# Refining a minibinder against a Bacillus single-stranded DNA-binding protein

The surface covered by this 70-residue helical minibinder is a patch of β-strands and flanking loops on a Bacillus single-stranded DNA-binding protein. It presents histidine and tryptophan rings, small alanine and glycine residues, and charges of both signs.

Target sequence: MSNASNIFMLTGHTGKKLTKVIQGEKTFVYVSLAVKRNFKNSMGEYETDWVNLVAYNKVADYLDGLEAGSLLSVLGYISSFKKIKDNQVTQDQSLVIEQFNILNRKGAKS

Starting binder: SAEEVRSKVFELLYEGGQEEAVSELRRAFEESEDLEGILYIAELAADYLTGENRREARRIIRELEERLAQ

At the outset, helix 1 of the binder lays Phe10 against target His13, Ala68 and Gly69. From helix 3, binder Tyr48 hydrogen-bonds to target His13, and binder Asp47 forms a salt bridge with target Lys36.

Every structure and binding outcome here comes from prediction, not measurement. Each mutant is built on, and compared with, the best design so far, called the template. All replacements are in the binder.

## Mutant 1

The predicted verdict on p.Ser7Ala, p.Tyr14His and p.Thr50Lys is greatly improved binding. Binder His14 keeps the tyrosine's packing partners and adds a hydrogen bond to target Ser32, while binder Lys50 gains a salt bridge to target Glu47. These polar links may outweigh the hydrogen bond to the backbone of target Ala68 that position 7 gives up. This mutant becomes the template.

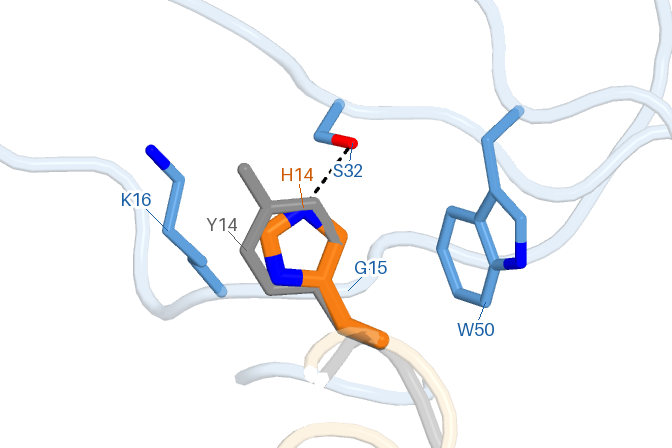
Replacement p.Tyr14His beside target Gly15, Lys16, Ser32 and Trp50, with the old side chain gray, the new one orange and target residues blue. These views use one predicted model apiece and draw its polar contacts as dashes; only those that persist from model to model count as bonds in the text.

## Mutant 2

All told, the p.Glu11Val, p.Leu44Phe mutant is predicted to bind much more weakly. Binder Phe44 rests against target His13, which leucine only grazed, but Val11 loses most of glutamate's contact with target Ala68. Valine, short and β-branched, may suit helix 1 poorly. The template stands.

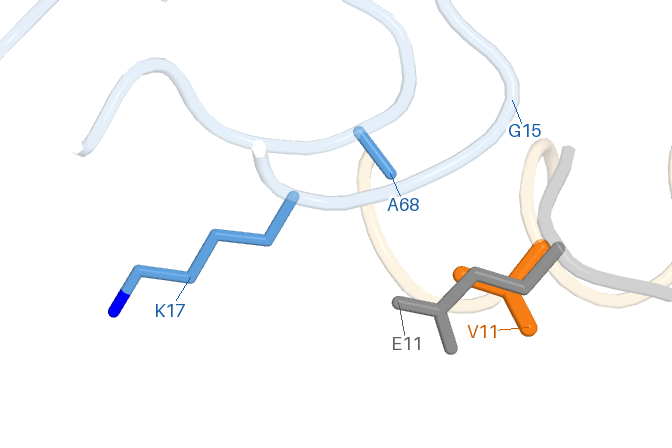
Replacement p.Glu11Val with target Gly15, Lys17 and Ala68.

## Mutant 3

The computed reading of p.Glu3Ala, p.Phe10Val and p.Glu36His is a probable large loss in affinity. No reliable bound arrangement emerges, and the mutant is dropped. Of the original residues, only Phe10 steadily touches the target, so removing its broad ring from target His13, Ala68 and Gly69 is the likeliest cause.

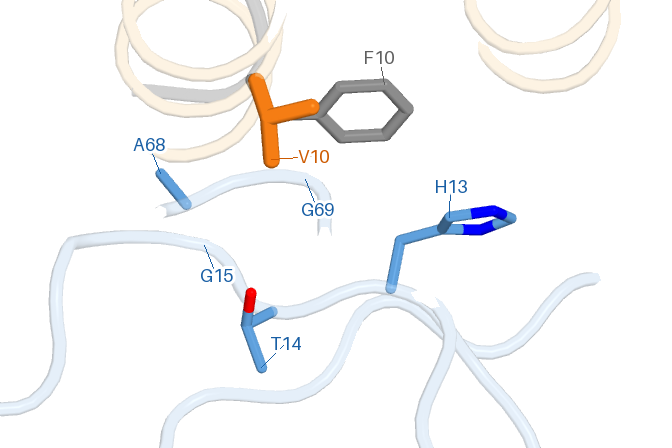
Replacement p.Phe10Val with target His13, Ala68 and Gly69.

## Mutant 4

In the presence of p.Leu13Val and p.Lys50Trp, modelled binding appears sharply diminished. The binder cannot be placed with confidence, so the template is retained. Tryptophan cannot reproduce lysine's salt bridge to target Glu47, and valine may weaken helix 1, although the leucine it replaces only brushes target Trp50.

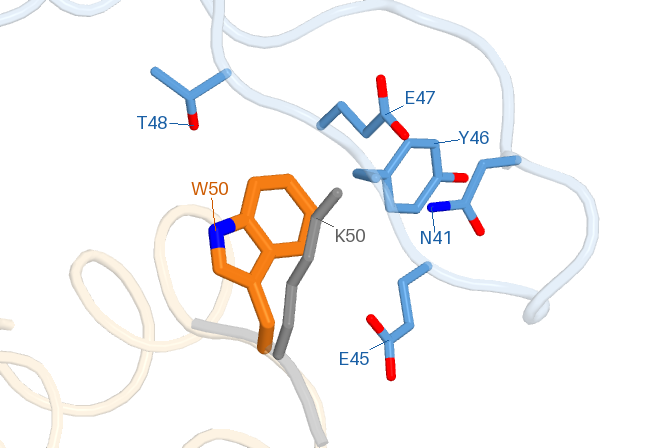
Replacement p.Lys50Trp with target Glu45, Tyr46 and Glu47.

## Mutant 5

Against this target, the p.Ala2Ile, p.Arg6Met, p.Glu11Met mutant is predicted to be a far worse binder than the template. Its position on the target is uncertain, and it is discarded. In the template, binder Arg6 and Glu11 lie against target Gly69 and Ala68, respectively. Neither forms a salt bridge with the target, so the contacts do not explain why methionines would serve less well.

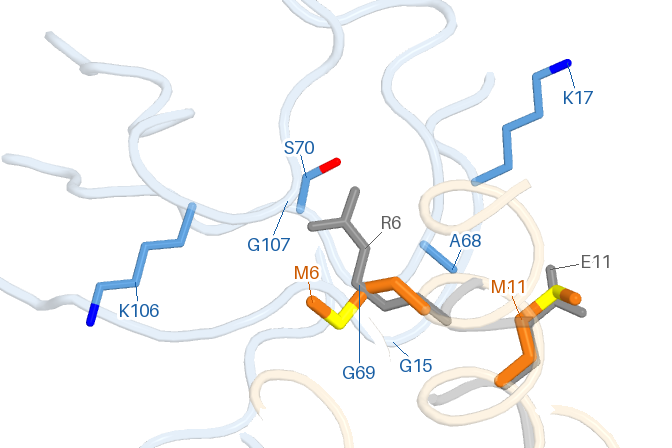
Replacements p.Arg6Met and p.Glu11Met with target Lys17, Ala68 and Gly69.

## Mutant 6

The verdict on p.Leu44Ser and p.Arg58Leu is improved predicted binding. Though smaller than leucine, binder Ser44 makes fuller contact with target His13, and binder Tyr48 gains packing against target His13 and Lys36. A small side chain may let helix 3 settle closer. Position 58, in helix 4, makes no lasting target contact but could act indirectly. Both replacements enter the template.

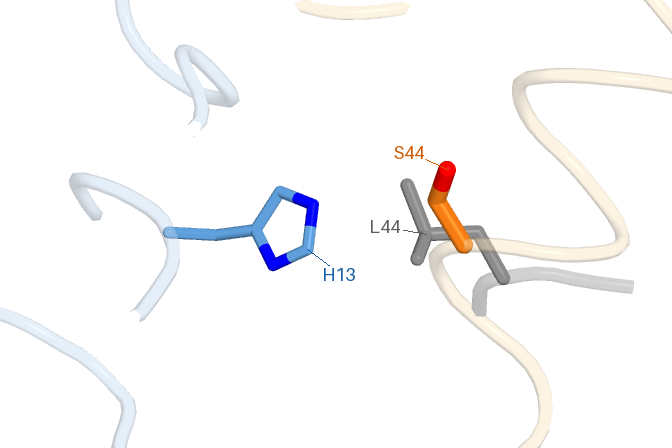
Replacement p.Leu44Ser with target His13.

## Mutant 7

All told, the p.Tyr40Trp, p.Asp47Leu mutant is expected to bind more strongly. Binder Trp40 trades a hydrogen bond to the target backbone for broader packing across target Leu71, Asn104 and Arg105. Binder Leu47 touches target Lys36 without the former salt bridge, and binder Ser44 gains a hydrogen bond to target His13. The larger ring and new bond plausibly repay the losses. This mutant is the new template.

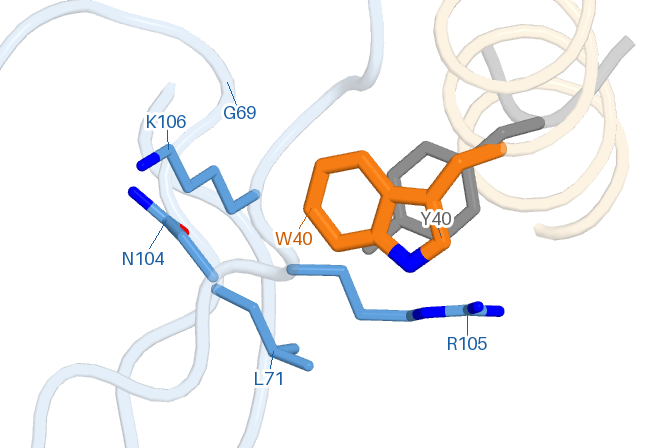
Replacement p.Tyr40Trp with target Leu71, Asn104 and Arg105.

## Mutant 8

For p.Asp34Asn and p.Leu47Val, the prediction reads as a probable loss in affinity. Binder Val47 still meets target Lys36, but loop residue 34 gives up its packing against target Ala108, and binder Ser44 loses its hydrogen bond to target His13. Either loss could contribute, and neither replacement is kept.

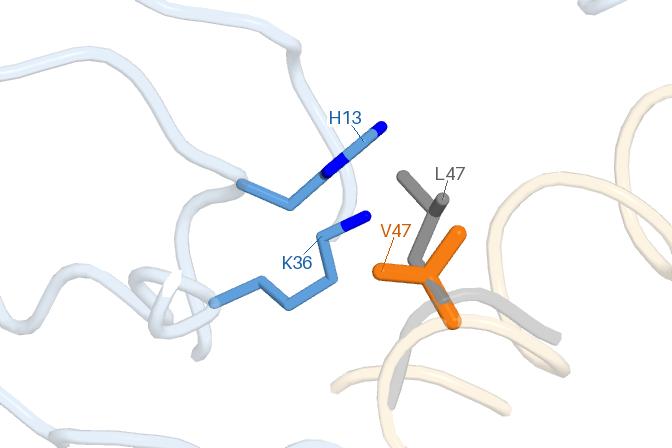
Replacement p.Leu47Val with target His13 and Lys36.

## Mutant 9

With p.Arg6Ser, p.Glu11Leu and p.Lys50Tyr present, predicted binding appears greatly diminished. There is no dependable complex to inspect. Tyrosine lacks the charge that pairs with target Glu47, and the helix 1 replacements may disturb packing at target Ala68 and Gly69. The template is unchanged.

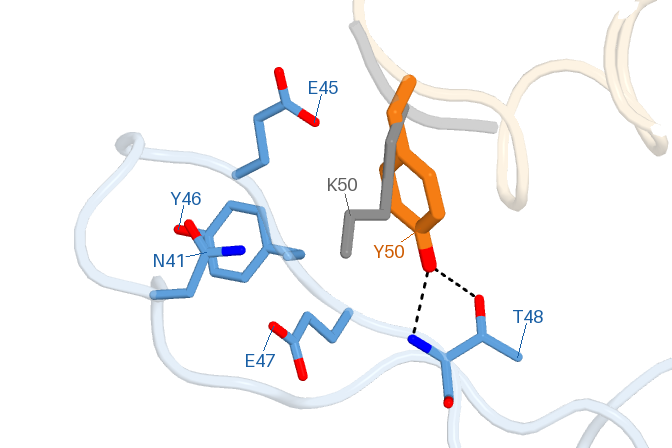
Replacement p.Lys50Tyr with target Glu45, Tyr46 and Glu47.

## Mutant 10

The p.His14Ala, p.Tyr48Phe, p.Lys50Thr mutant is computed to be a much poorer binder than the template. It finds no convincing placement and is set aside. Each replacement removes a polar group: the imidazole bonded to target Ser32, the hydroxyl at target His13 and Ala34, and the amine paired with target Glu47. Their individual costs cannot be separated.

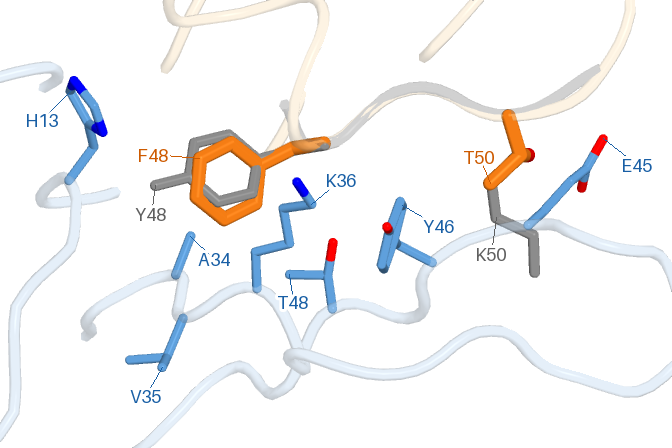
Replacements p.Tyr48Phe and p.Lys50Thr, overlaid on the template's pose, with target His13, Ala34 and Glu45.

## Mutant 11

The modelled verdict on p.Ser44Met, p.Tyr48Ser and p.Gly51Arg is severely reduced binding. The bound geometry is unresolved, but serine is presumably too short to fill tyrosine's place among target His13, Ala34, Lys36 and Thr48. Methionine may crowd that histidine, and arginine may strain the binder loop whose backbone bonds to target Glu45. None is carried forward.

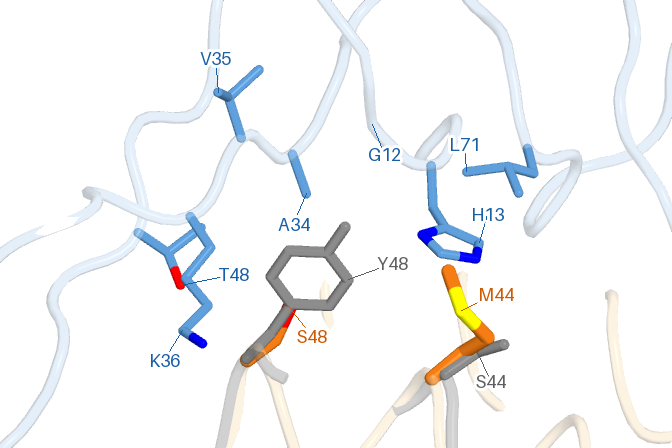
Replacements p.Tyr48Ser and p.Ser44Met, overlaid on the template's pose, with target His13, Ala34, Lys36 and Thr48.

## Mutant 12

Overall, the p.Glu3Ala, p.Leu13Ile, p.Leu47Arg mutant is predicted to bind more weakly. Binder Arg47 brings a positive charge close to target Lys36, probably causing repulsion. Position 3 loses its contact with target Glu67, and binder Ser44 loses its hydrogen bond. New packing of binder Ile13 against target Trp50 apparently does not compensate, and the template stays.

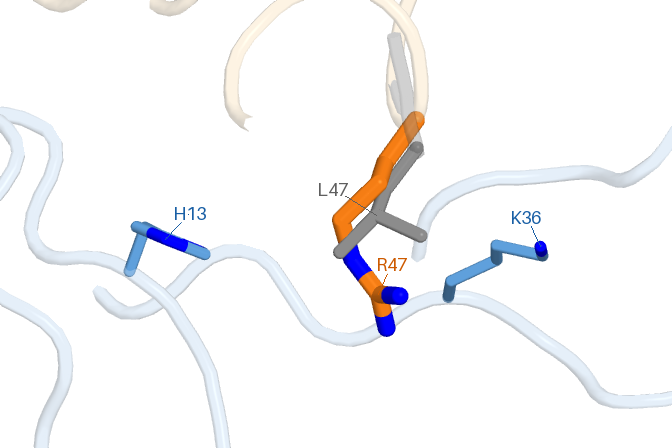
Replacement p.Leu47Arg with target His13 and Lys36.

## Mutant 13

The computed reading of p.Leu13Tyr, p.His14Lys and p.Trp40Glu is a probable steep fall in affinity. No trustworthy complex results, and the mutant is rejected. Flexible, charged side chains replace two rings, one lying against target Trp50 and the other across target Leu71, Asn104 and Arg105. Packing may therefore suffer on both contacting helices.

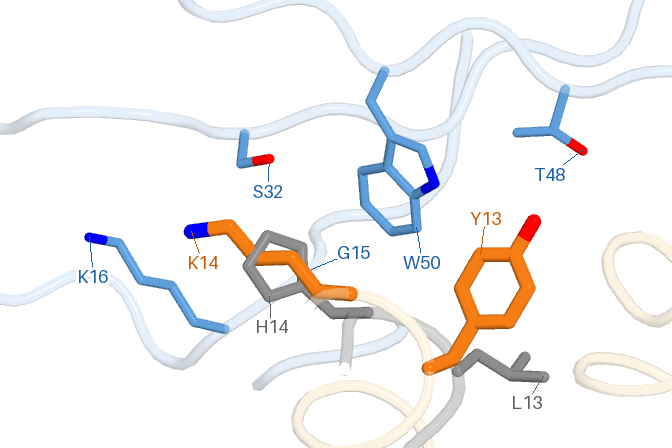
Replacements p.His14Lys and p.Leu13Tyr with target Lys16, Ser32 and Trp50.

## Mutant 14

In the presence of p.Trp40Tyr and p.Lys50Leu, modelled binding appears diminished. Binder Leu50 touches target Glu45 and Glu47 but cannot form a salt bridge, suggesting that packing alone serves this acidic loop less well. The ring at position 40 also shifts from target Leu71 and Arg105 toward Lys106 and Gly107, so the cause may be shared. The template is retained.

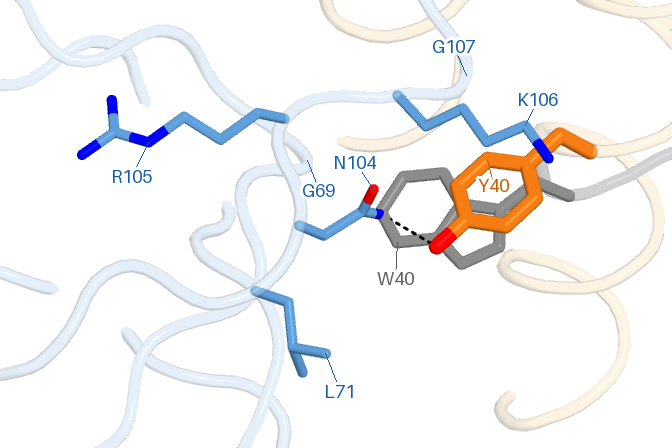
Replacement p.Trp40Tyr with target Leu71, Asn104, Arg105, Lys106 and Gly107.

## Mutant 15

Against this target, the p.Trp40Tyr, p.Tyr48Phe, p.Lys50Thr mutant is expected to be a far worse binder than the template. It cannot be reliably positioned and is not kept. Tyr40 and Thr50 both occur in the starting complex, so suspicion falls on the missing Tyr48 hydroxyl and its bonds to target His13 and Ala34. No mutant tests that loss alone.

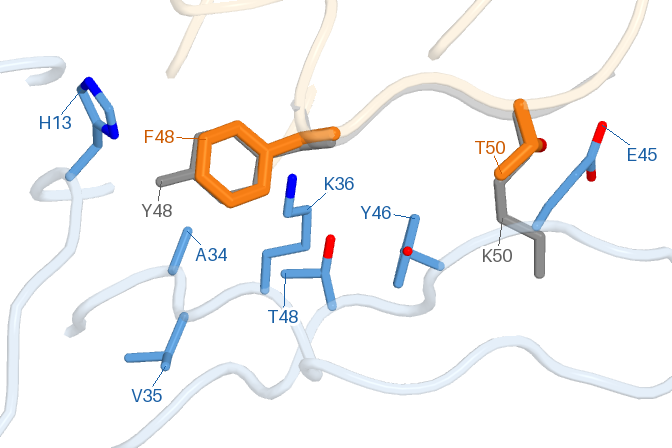
Replacements p.Tyr48Phe and p.Lys50Thr with target His13, Ala34, Lys36 and Glu45.

## Mutant 16

The predicted verdict on p.Glu3Gln and p.Glu11Lys is reduced binding. The new side chains keep their respective contacts with target Glu67 and Ala68, so local packing offers no explanation. Farther away, binder Trp40 parts from target Asn104 and binder Ser44 loses its hydrogen bond, hinting at a shift in how the binder sits. The template stands.

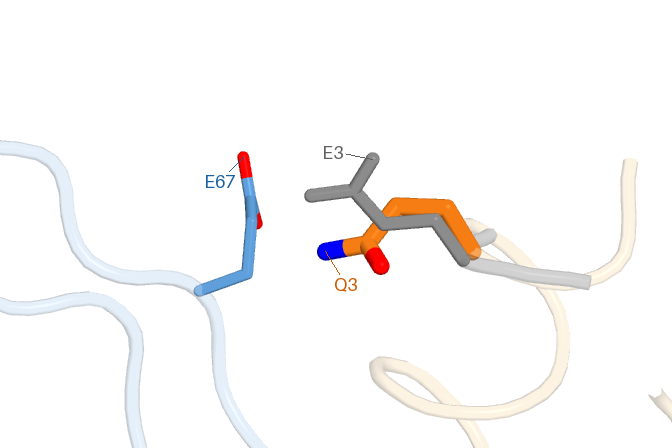
Replacement p.Glu3Gln with target Glu67.

## Mutant 17

All told, the p.Ala7Trp, p.Phe10Ile, p.Asp34Ile mutant is computed to bind far more weakly. It has no well-defined binding mode and is dropped. Tryptophan may be too bulky beside target Glu67 and Ala68, and the contact with target Ala108 may be disturbed. At position 10, isoleucine, like valine earlier, lacks phenylalanine's flat packing face.

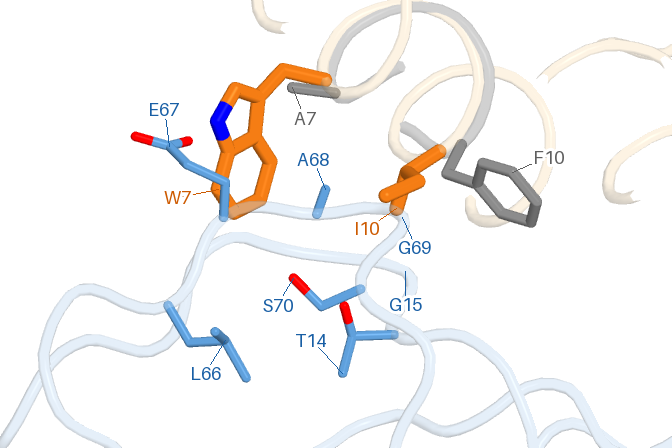
Replacements p.Phe10Ile and p.Ala7Trp, overlaid on the template's pose, with target Glu67, Ala68 and Gly69.

## Mutant 18

For p.Arg6Asn, p.Gly16Lys and p.Ile41Val, the prediction reads as a probable gain in affinity. Binder Asn6 hydrogen-bonds to the backbone of target Gly69, where arginine only packed, and binder Tyr48 gains a bond to the backbone of target His13. Some packing is gained and some lost elsewhere. Binder Lys16 and Val41 make no persistent target contact, though replacing glycine may steady helix 1. All three join the template.

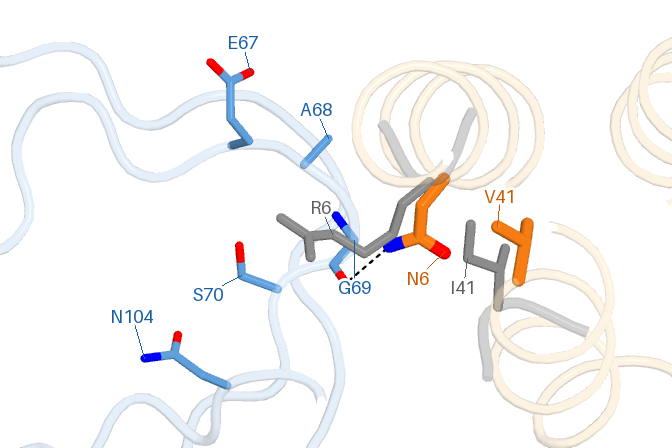
Replacements p.Arg6Asn and p.Ile41Val with target Ala68, Gly69, Ser70 and Asn104.

## Mutant 19

With p.Trp40Tyr, p.Leu47Asp and p.Lys50Leu present, predicted binding appears greatly diminished. Binder Asp47 restores the salt bridge to target Lys36, and Tyr40 still meets target Arg105. However, the bridge to target Glu47 disappears, as does the bond from binder Tyr48 to the backbone of target His13. The restored ion pair apparently cannot cover these losses, and the template is kept.

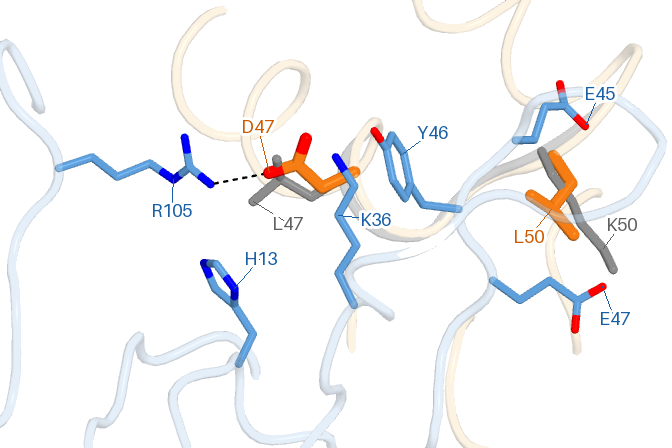
Replacements p.Lys50Leu and p.Leu47Asp with target His13, Lys36, Glu45 and Glu47.

## What this target wants from a binder

The best design is mutant 18, which is predicted to bind far better than the starting binder. It accumulates the replacements of mutants 1, 6, 7 and 18.

Final binder: SAEEVNAKVFELLHEKGQEEAVSELRRAFEESEDLEGILWVAESAALYLKGENRREALRIIRELEERLAQ

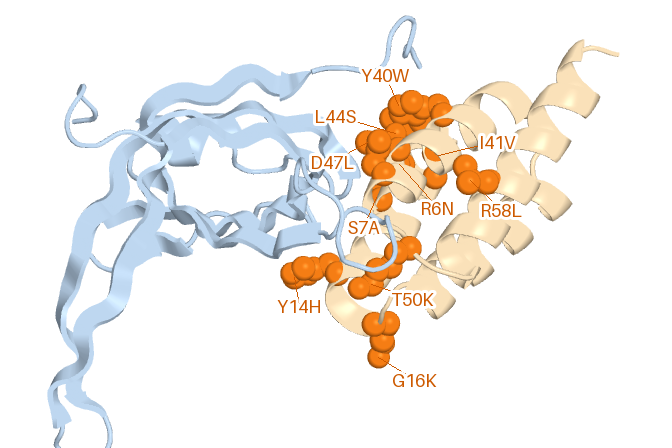
The whole final complex, with the target pale blue, the binder pale orange and side chains that differ from the start shown as orange spheres.

Because every mutant combines replacements, preferences at single positions are inferences. The predictions favor an aromatic center around target His13, with phenylalanine at binder position 10 and tyrosine, hydroxyl included, at 48. A small serine at 44 completes this group.

Around that center, they favor histidine at binder position 14 to bond with target Ser32, lysine at 50 to pair with target Glu47, and tryptophan at 40 to lie against target Arg105. Facing the target's Ala68–Gly69 loop, the preferred binder residues are Asn6, Ala7 and Glu11. Binder Leu13 adds packing against target Trp50, and the backbone of binder Gly51 bonds to target Glu45. Leucine suffices at binder position 47, where a salt bridge seems dispensable.

The predictions disfavor branched aliphatic residues at binder position 10, bulk at 7 or 44, and loss of the glutamate at 11 or the hydroxyl at 48. They also argue against an uncharged residue at 50 and against a positive charge at 47, next to target Lys36.